Q: How does a nanobody grip a site where helices meet strands, and greasy side chains lie among charges and exposed backbone? That is the problem posed by the ArnR1-like winged helix-turn-helix domain-containing protein from Candidatus Bathyarchaeota archaeon.

Target: MGKCMLVNLSPSYFFLNMFKYRDRTMIMADILKTVKNSKRGRRKTQIMQAAKLNYIQTKKYLNYLMNYGFLVVTAKETYIITEKGAKFLQLLEMQKLKTIR

Starting nanobody: EVQLVESGGGVVQPGGSLRLSCAASGFTISGYNMYWYRQAAGIERELIAYISYFGNTYYVDSVKGRFTISRDNSENTMYLQMNSLRAEDTGLYYCARTEPLGGGSGPSGSSRFHWGQGTLVTVSS

Predicted structure:
Amino acid sequence: MGKCMLVNLSPSYFFLNMFKYRDRTMIMADILKTVKNSKRGRRKTQIMQAAKLNYIQTKKYLNYLMNYGFLVVTAKETYIITEKGAKFLQLLEMQKLKTIR
Amino acid sequence: EVQLVESGGGVVQPGGSLRLSCAASGFTISGYNMYWYRQAAGIERELIAYISYFGNTYYVDSVKGRFTISRDNSENTMYLQMNSLRAEDTGLYYCARTEPLGGGSGPSGSSRFHWGQGTLVTVSS
């Protein structure tokens, strides 16, 4: 009875980890959804909580979105969505609806 | 060291135009997201325009259609073309750069900006 049951954990662990991942586009979309309806914007911690990101992910993806021109950060520490960011999010949502059929 | 020097401010009548310059030193402007802010007397600095690393722009509603942000990487200089100026455009105009990509931790925003000293724009009749 000292032998470990290894085989039953490996496939389940791999499968569970697959379901935890979001691709980069999905993460970007989740952030943009959080921010899109606020003219004053959202603070980093609000985005982190709403988009279910850790601290490292939050910094990384906010920088990506700013560099692509989808978000801008203000000196008041809020993130606002740009017209380009809103259009990007809209296109992703339309594409998702078409593929669901 | 990082320096930003604004110039081109002055006194102008309503409806007039000015072009502001932001000369950068200590870094290459094309590698950074860049900003113009405005500060009226007794008010906090407000964002007015932004240009991303890739050249994408953003303007607040109050200046959209009247102001144009641009940059000249060969001169390491950013510009703000201001047309159809109004009395409410009066203020001290700052350019700014954010911290490098992946820098800054926590929620601190304004301490992560490198600011110029500002150039004064007065719109009066």

A: It has to cover nonpolar surface while giving buried polar groups a partner. Nothing here is measured: structures and outcomes alike are computed predictions. Residues are numbered sequentially along each chain, without an antibody scheme, and each mutant is compared with the reference, the best design so far.

Q: What does F54L in CDR2 do?

A: The modelled interface improves, and this mutant becomes the reference. F54 rests against the target's Y68, whereas leucine touches both N67 and Y68. Its smaller, still nonpolar side chain may fit this helix end better.

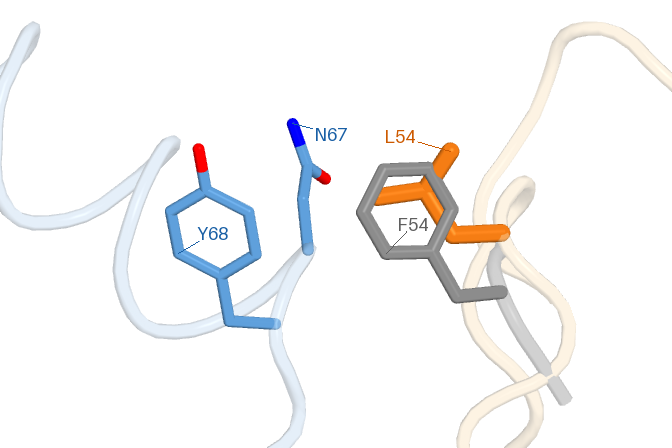
F54L is shown beside target N67 and Y68, with the old side chain gray, the new one orange and target residues blue. The close-ups each come from a single predicted structure, whose polar contacts are dashed; the discussion ignores those that don't recur across predictions.

Q: And S52R, in the same loop?

A: The modelled interface deteriorates sharply, so serine stays. S52 sits against target N67 and hydrogen bonds to its backbone. With arginine, the nanobody cannot be placed reliably, perhaps because so long a side chain has no room.

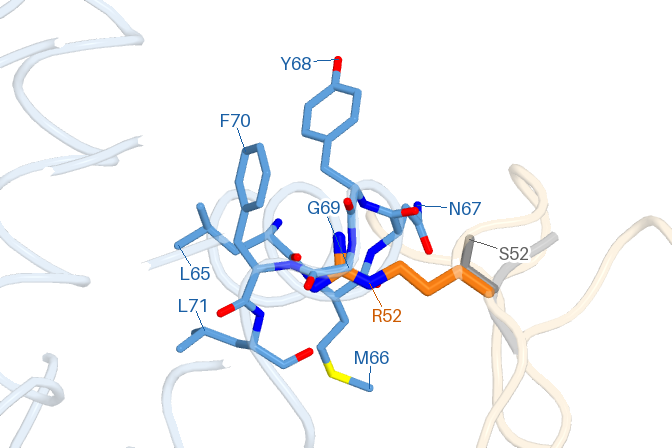
S52R is laid onto the earlier pose, beside target residues L65 through L71.

Q: What about Y35I together with S52Q?

A: Again there is a large deterioration, and neither is kept. In the reference, Y35 lies against target V73 and S52 bonds to the backbone of target N67. The mutant's pose is uncertain, and the two mutations' effects cannot be separated.

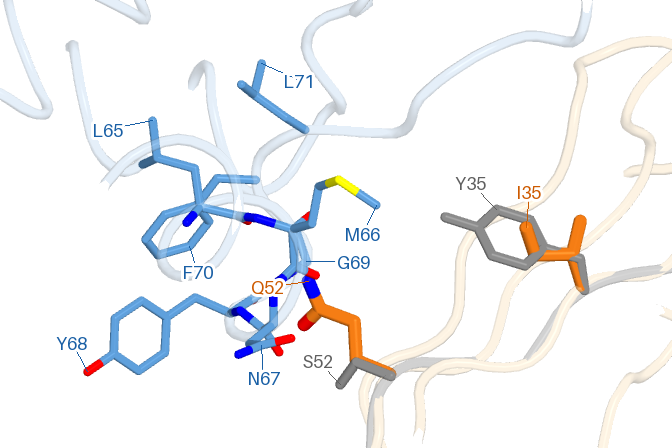
Y35I and S52Q are superimposed on the earlier pose, near target L65 through L71.

Q: How does F113V in CDR3 fare?

A: The modelled interface deteriorates, and F113 remains. Its ring contacts V73 on a target strand. Valine may be too short to reach, though the mutant has no dependable pose to confirm that.

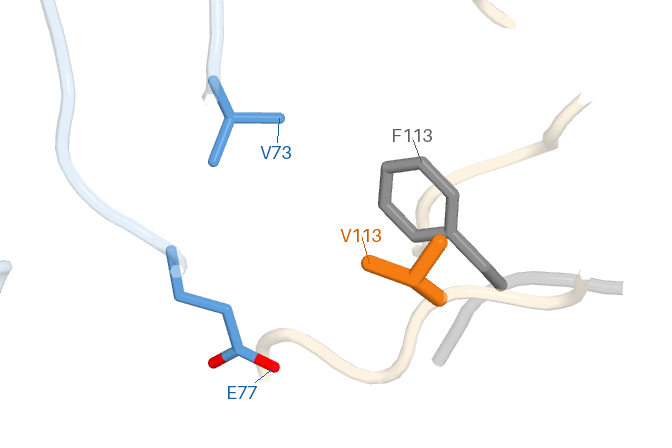
F113V is shown with target V73 and E77.

Q: What happens with Y58T?

A: It makes the modelled interface deteriorate and is dropped. Y58 spreads across target V72, I80 and T82, a patch that threonine probably cannot span. The predicted placement is too uncertain to describe new contacts.

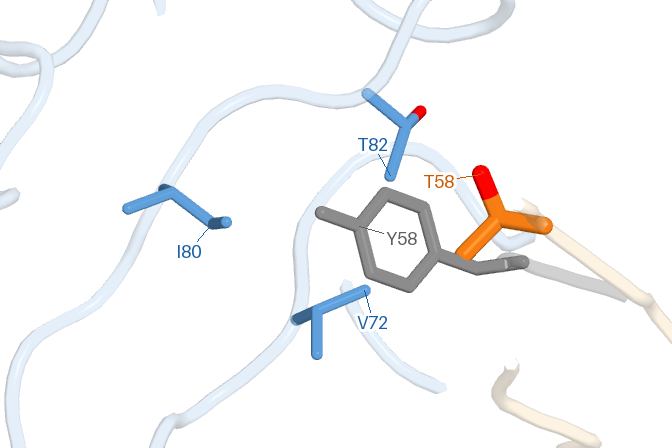
Y58T appears beside target V72, I80 and T82.

Q: And S52V?

A: The modelled interface deteriorates greatly, leaving the reference unchanged. Valine lacks the hydroxyl that bonds to the backbone of target N67, and no trustworthy pose emerges. Along with the arginine and glutamine mutants, this suggests a need for a side chain both small and able to hydrogen bond.

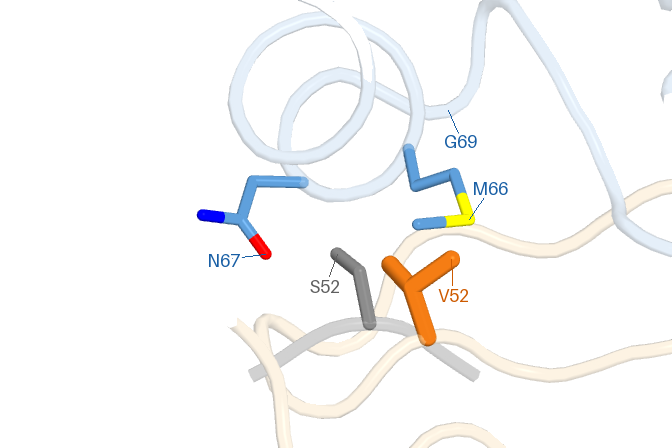
S52V is drawn with target M66, N67 and G69.

Q: What do G103A and G104Y do together?

A: The modelled interface holds about level, so the glycines stay. G103 grazes target K59, and G104 grazes target Y55 and K59. Afterwards, alanine has no lasting contact and tyrosine only brushes Y55, while binder L101 gains contact with K59. The added bulk apparently finds little to cover.

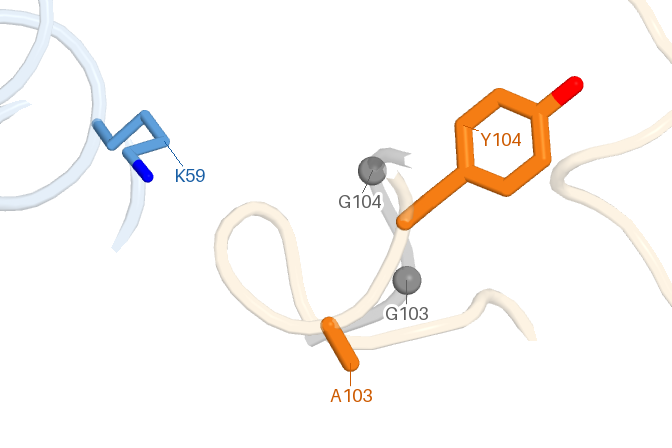
G103A and G104Y are shown near target K59.

Q: How about S111K?

A: There is no appreciable change, and it is not adopted. S111 skims target E77, but lysine forms no persistent contact despite its complementary charge. Binder L101 gains contact with target K59 and a backbone hydrogen bond to target N63, without evident benefit.

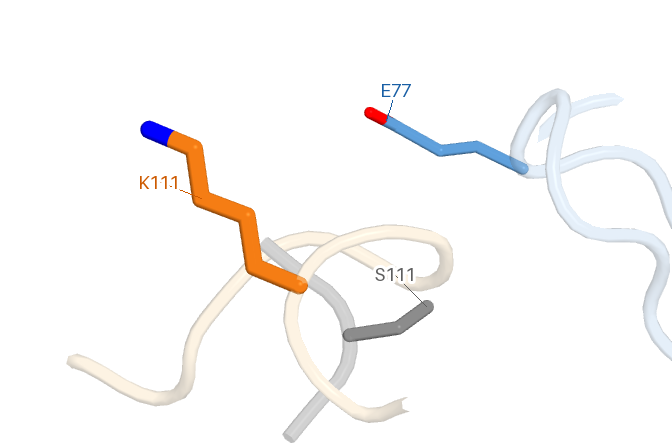
S111K appears with target E77.

Q: What comes of Y50F with T98Y?

A: The modelled interface improves greatly, and both enter the reference. T98 has no stable contact, but Y98 reaches target M66, V73, E77 and Y79 and hydrogen bonds to Y79. F50 stays against target M66 and V72, giving up the hydroxyl's bond to the M66 backbone. Binder Y37 and R45 also gain contacts along target V73 to A75. Filling the space at 98 looks important, but this pair alone cannot assign credit.

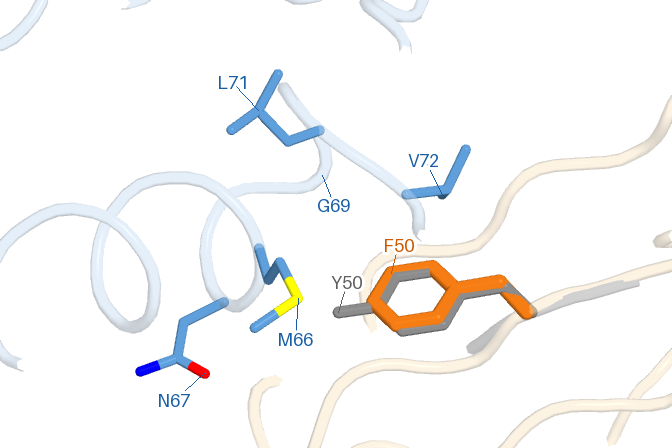
Y50F is shown among target M66, N67, G69, L71 and V72.

Q: And N56T with R112H?

A: The modelled interface deteriorates steeply, and both are discarded. N56 bonds to the backbone of target N67 and touches Y68; threonine instead meets target G69 and K84, hydrogen bonding to the latter. Either residue at 112 only brushes target E77. Binder Y37, R45 and L101 also lose contacts, and neither mutation can be blamed alone.

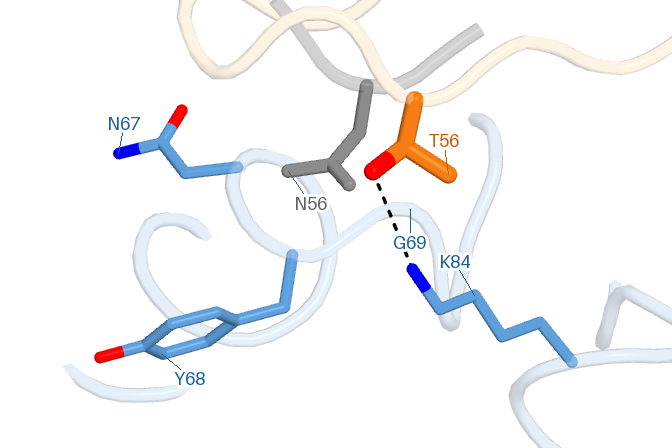
N56T is drawn beside target N67, Y68, G69 and K84.

Q: What about Y98R with F113L?

A: A large deterioration follows, so both rings stay. R98 keeps target V73 and forms a salt bridge with E77, but loses M66 and Y79. F113 covers target V73, A75 and E77, whereas leucine scarcely reaches E77. The new charge pair seems unable to replace the surface that the two rings cover.

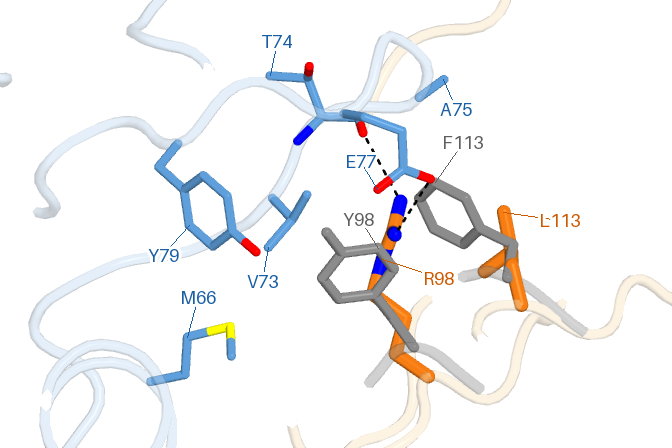
Y98R and F113L appear with target M66, V73, T74, A75, E77 and Y79.

Q: How do L54I and Y98T fare?

A: The modelled interface deteriorates severely, and the reference stands. Isoleucine keeps target N67 but loses Y68. Threonine gives up all of Y98's steady contacts, and the framework contacts that arrived with Y98 disappear too. That fits a major role for position 98, although L54I may contribute.

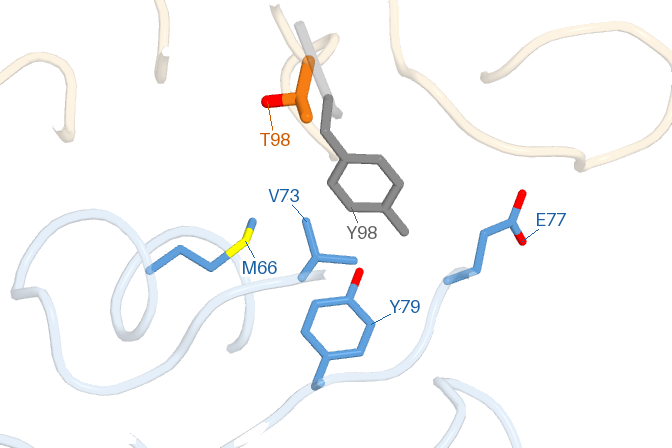
Y98T is shown against target M66, V73, E77 and Y79.

Q: And L54T with R112H?

A: This pair makes the modelled interface deteriorate greatly and is rejected. T54 trades leucine's contact with target N67 and Y68 for a hydrogen bond to the N67 backbone. H112 grazes target E77, as arginine does, and also K44. Both mutants carrying R112H fare badly, so it may matter more than those faint contacts suggest, but neither isolates it.

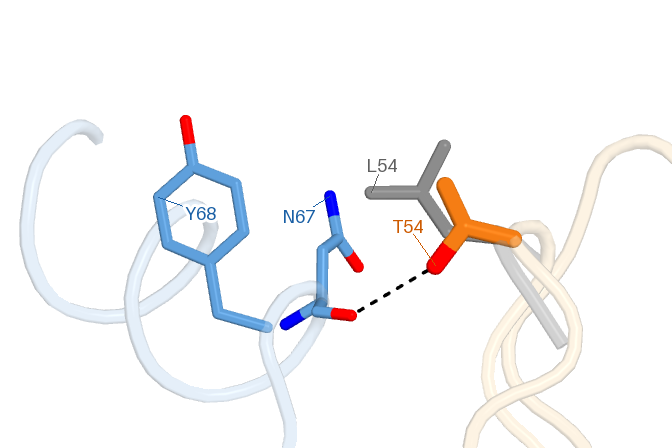
L54T appears next to target N67 and Y68.

Q: What does the reversal F50Y do?

A: The modelled interface is essentially unchanged, and F50 stays. Both rings lie against target M66 and V72, and tyrosine restores the bond to the M66 backbone, while binder R112 comes near the like-charged target K44. Since either ring serves, the earlier large gain can be credited to T98Y.

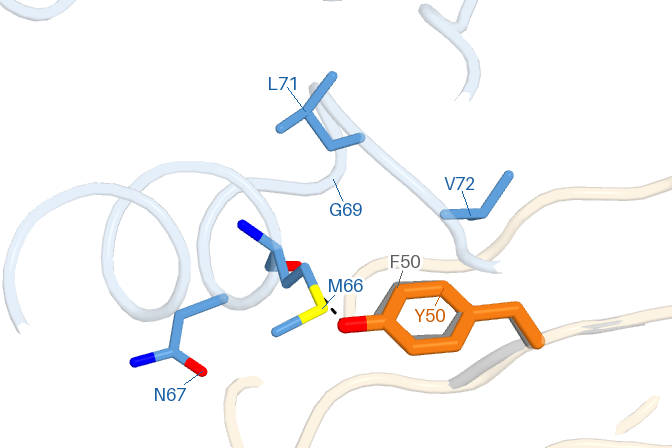
F50Y is drawn with target M66, N67, G69, L71 and V72.

Q: What about N56Y?

A: The result is about even, so asparagine is retained. Tyrosine loses the bond to the backbone of target N67, keeps Y68 and adds G69 and K84. Broader contact may offset the missing hydrogen bond.

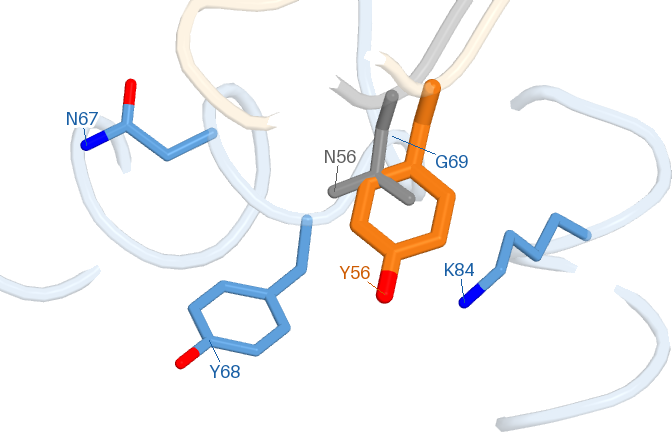
N56Y is shown beside target N67, Y68, G69 and K84.

Q: And L54K?

A: The modelled interface deteriorates, and leucine stays. Lysine touches target N67 but loses Y68, and the framework contacts shift. Of the residues tried at 54, only leucine rests against both, which may explain its advantage.

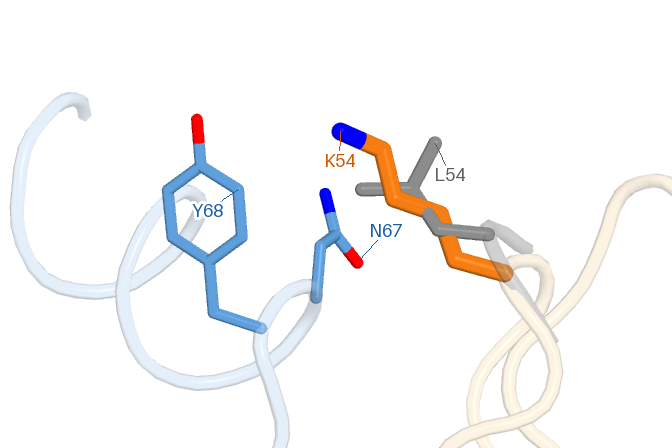
L54K appears with target N67 and Y68.

Q: What happens with P107S in CDR3?

A: The modelled interface improves, making this mutant the reference. Neither proline nor serine touches the target consistently, so contacts do not explain the gain. Releasing proline's backbone constraint might help the loop settle, but that is conjecture.

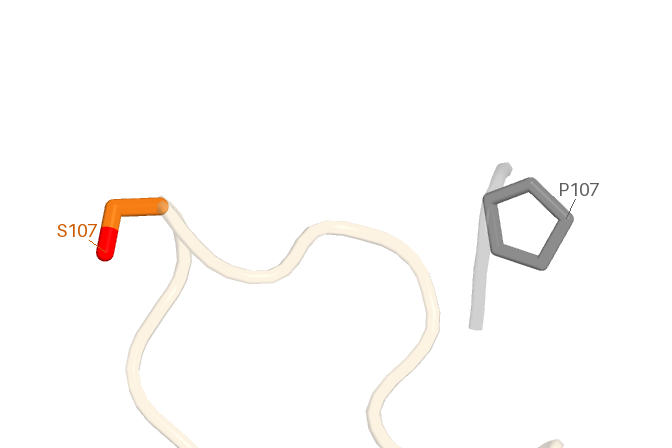
P107S is shown with the old binder laid onto the new pose and no target residue close enough to draw.

Q: How about P100G?

A: The deterioration is large, so this proline stays. P100 nestles against L62, N63 and M66 on a target helix, while glycine makes no lasting contact. The mutation removes nonpolar surface and probably loosens the loop as well.

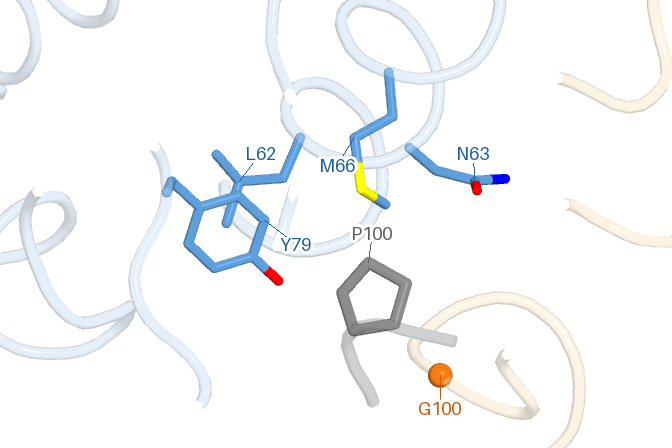
P100G is drawn near target L62, N63, M66 and Y79.

Q: And N56F with P100W?

A: The modelled interface stays much the same, and neither is adopted. F56 loses the bond to target N67 but touches Y68 and K84. W100 keeps target L62 and exchanges N63 and M66 for K44, T58 and K59, while binder F50 loses M66. New contacts plausibly balance the lost ones.

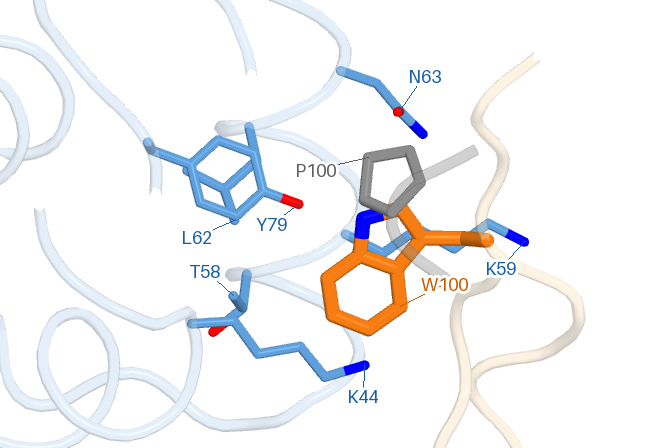
P100W is shown with the old binder laid onto the new pose, among target K44, T58, K59, L62, N63 and Y79.

Q: Which design comes out best overall?

A: The one carrying Y50F, L54 from F54L, T98Y and P107S. Its modelled interface is confidently predicted and greatly improved over the start, though whether it really binds is unknown.

Final nanobody: EVQLVESGGGVVQPGGSLRLSCAASGFTISGYNMYWYRQAAGIERELIAFISYLGNTYYVDSVKGRFTISRDNSENTMYLQMNSLRAEDTGLYYCARYEPLGGGSGSSGSSRFHWGQGTLVTVSS

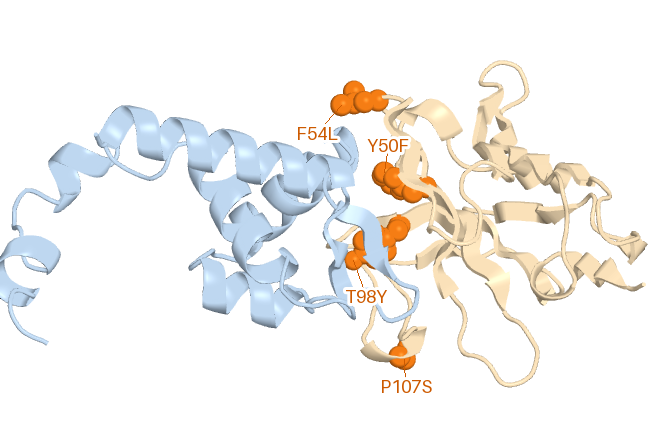
The whole final complex shows the target in pale blue, the binder in pale orange and the side chains changed from the start as orange spheres.

Q: So what does this target want from a binder?

A: The predictions favor aromatic cover over the target's strands and neighboring helix. Binder Y98 gives the clearest gain, spanning target M66, V73, E77 and Y79 with a ring that can also hydrogen bond. Around it they favor F113 over target V73, Y58 over target V72 and T82, and either phenylalanine or tyrosine at 50. Binder Y35 and Y37 bond to the backbone of target V73, though neither is tested alone.

At the target's N67 and Y68, they favor a small hydrogen bonding serine at binder position 52 and leucine at 54, while 56 accepts asparagine or an aromatic ring. In CDR3, position 100 seems to need a side chain that reaches the helix, and serine is preferred to proline at 107.

They argue against enlarging 52, putting lysine at 54, shrinking the rings at 58, 98 or 113, and placing glycine at 100, with R112H also suspect. Extra bulk or charge at 103, 104 and 111 brings no predicted benefit.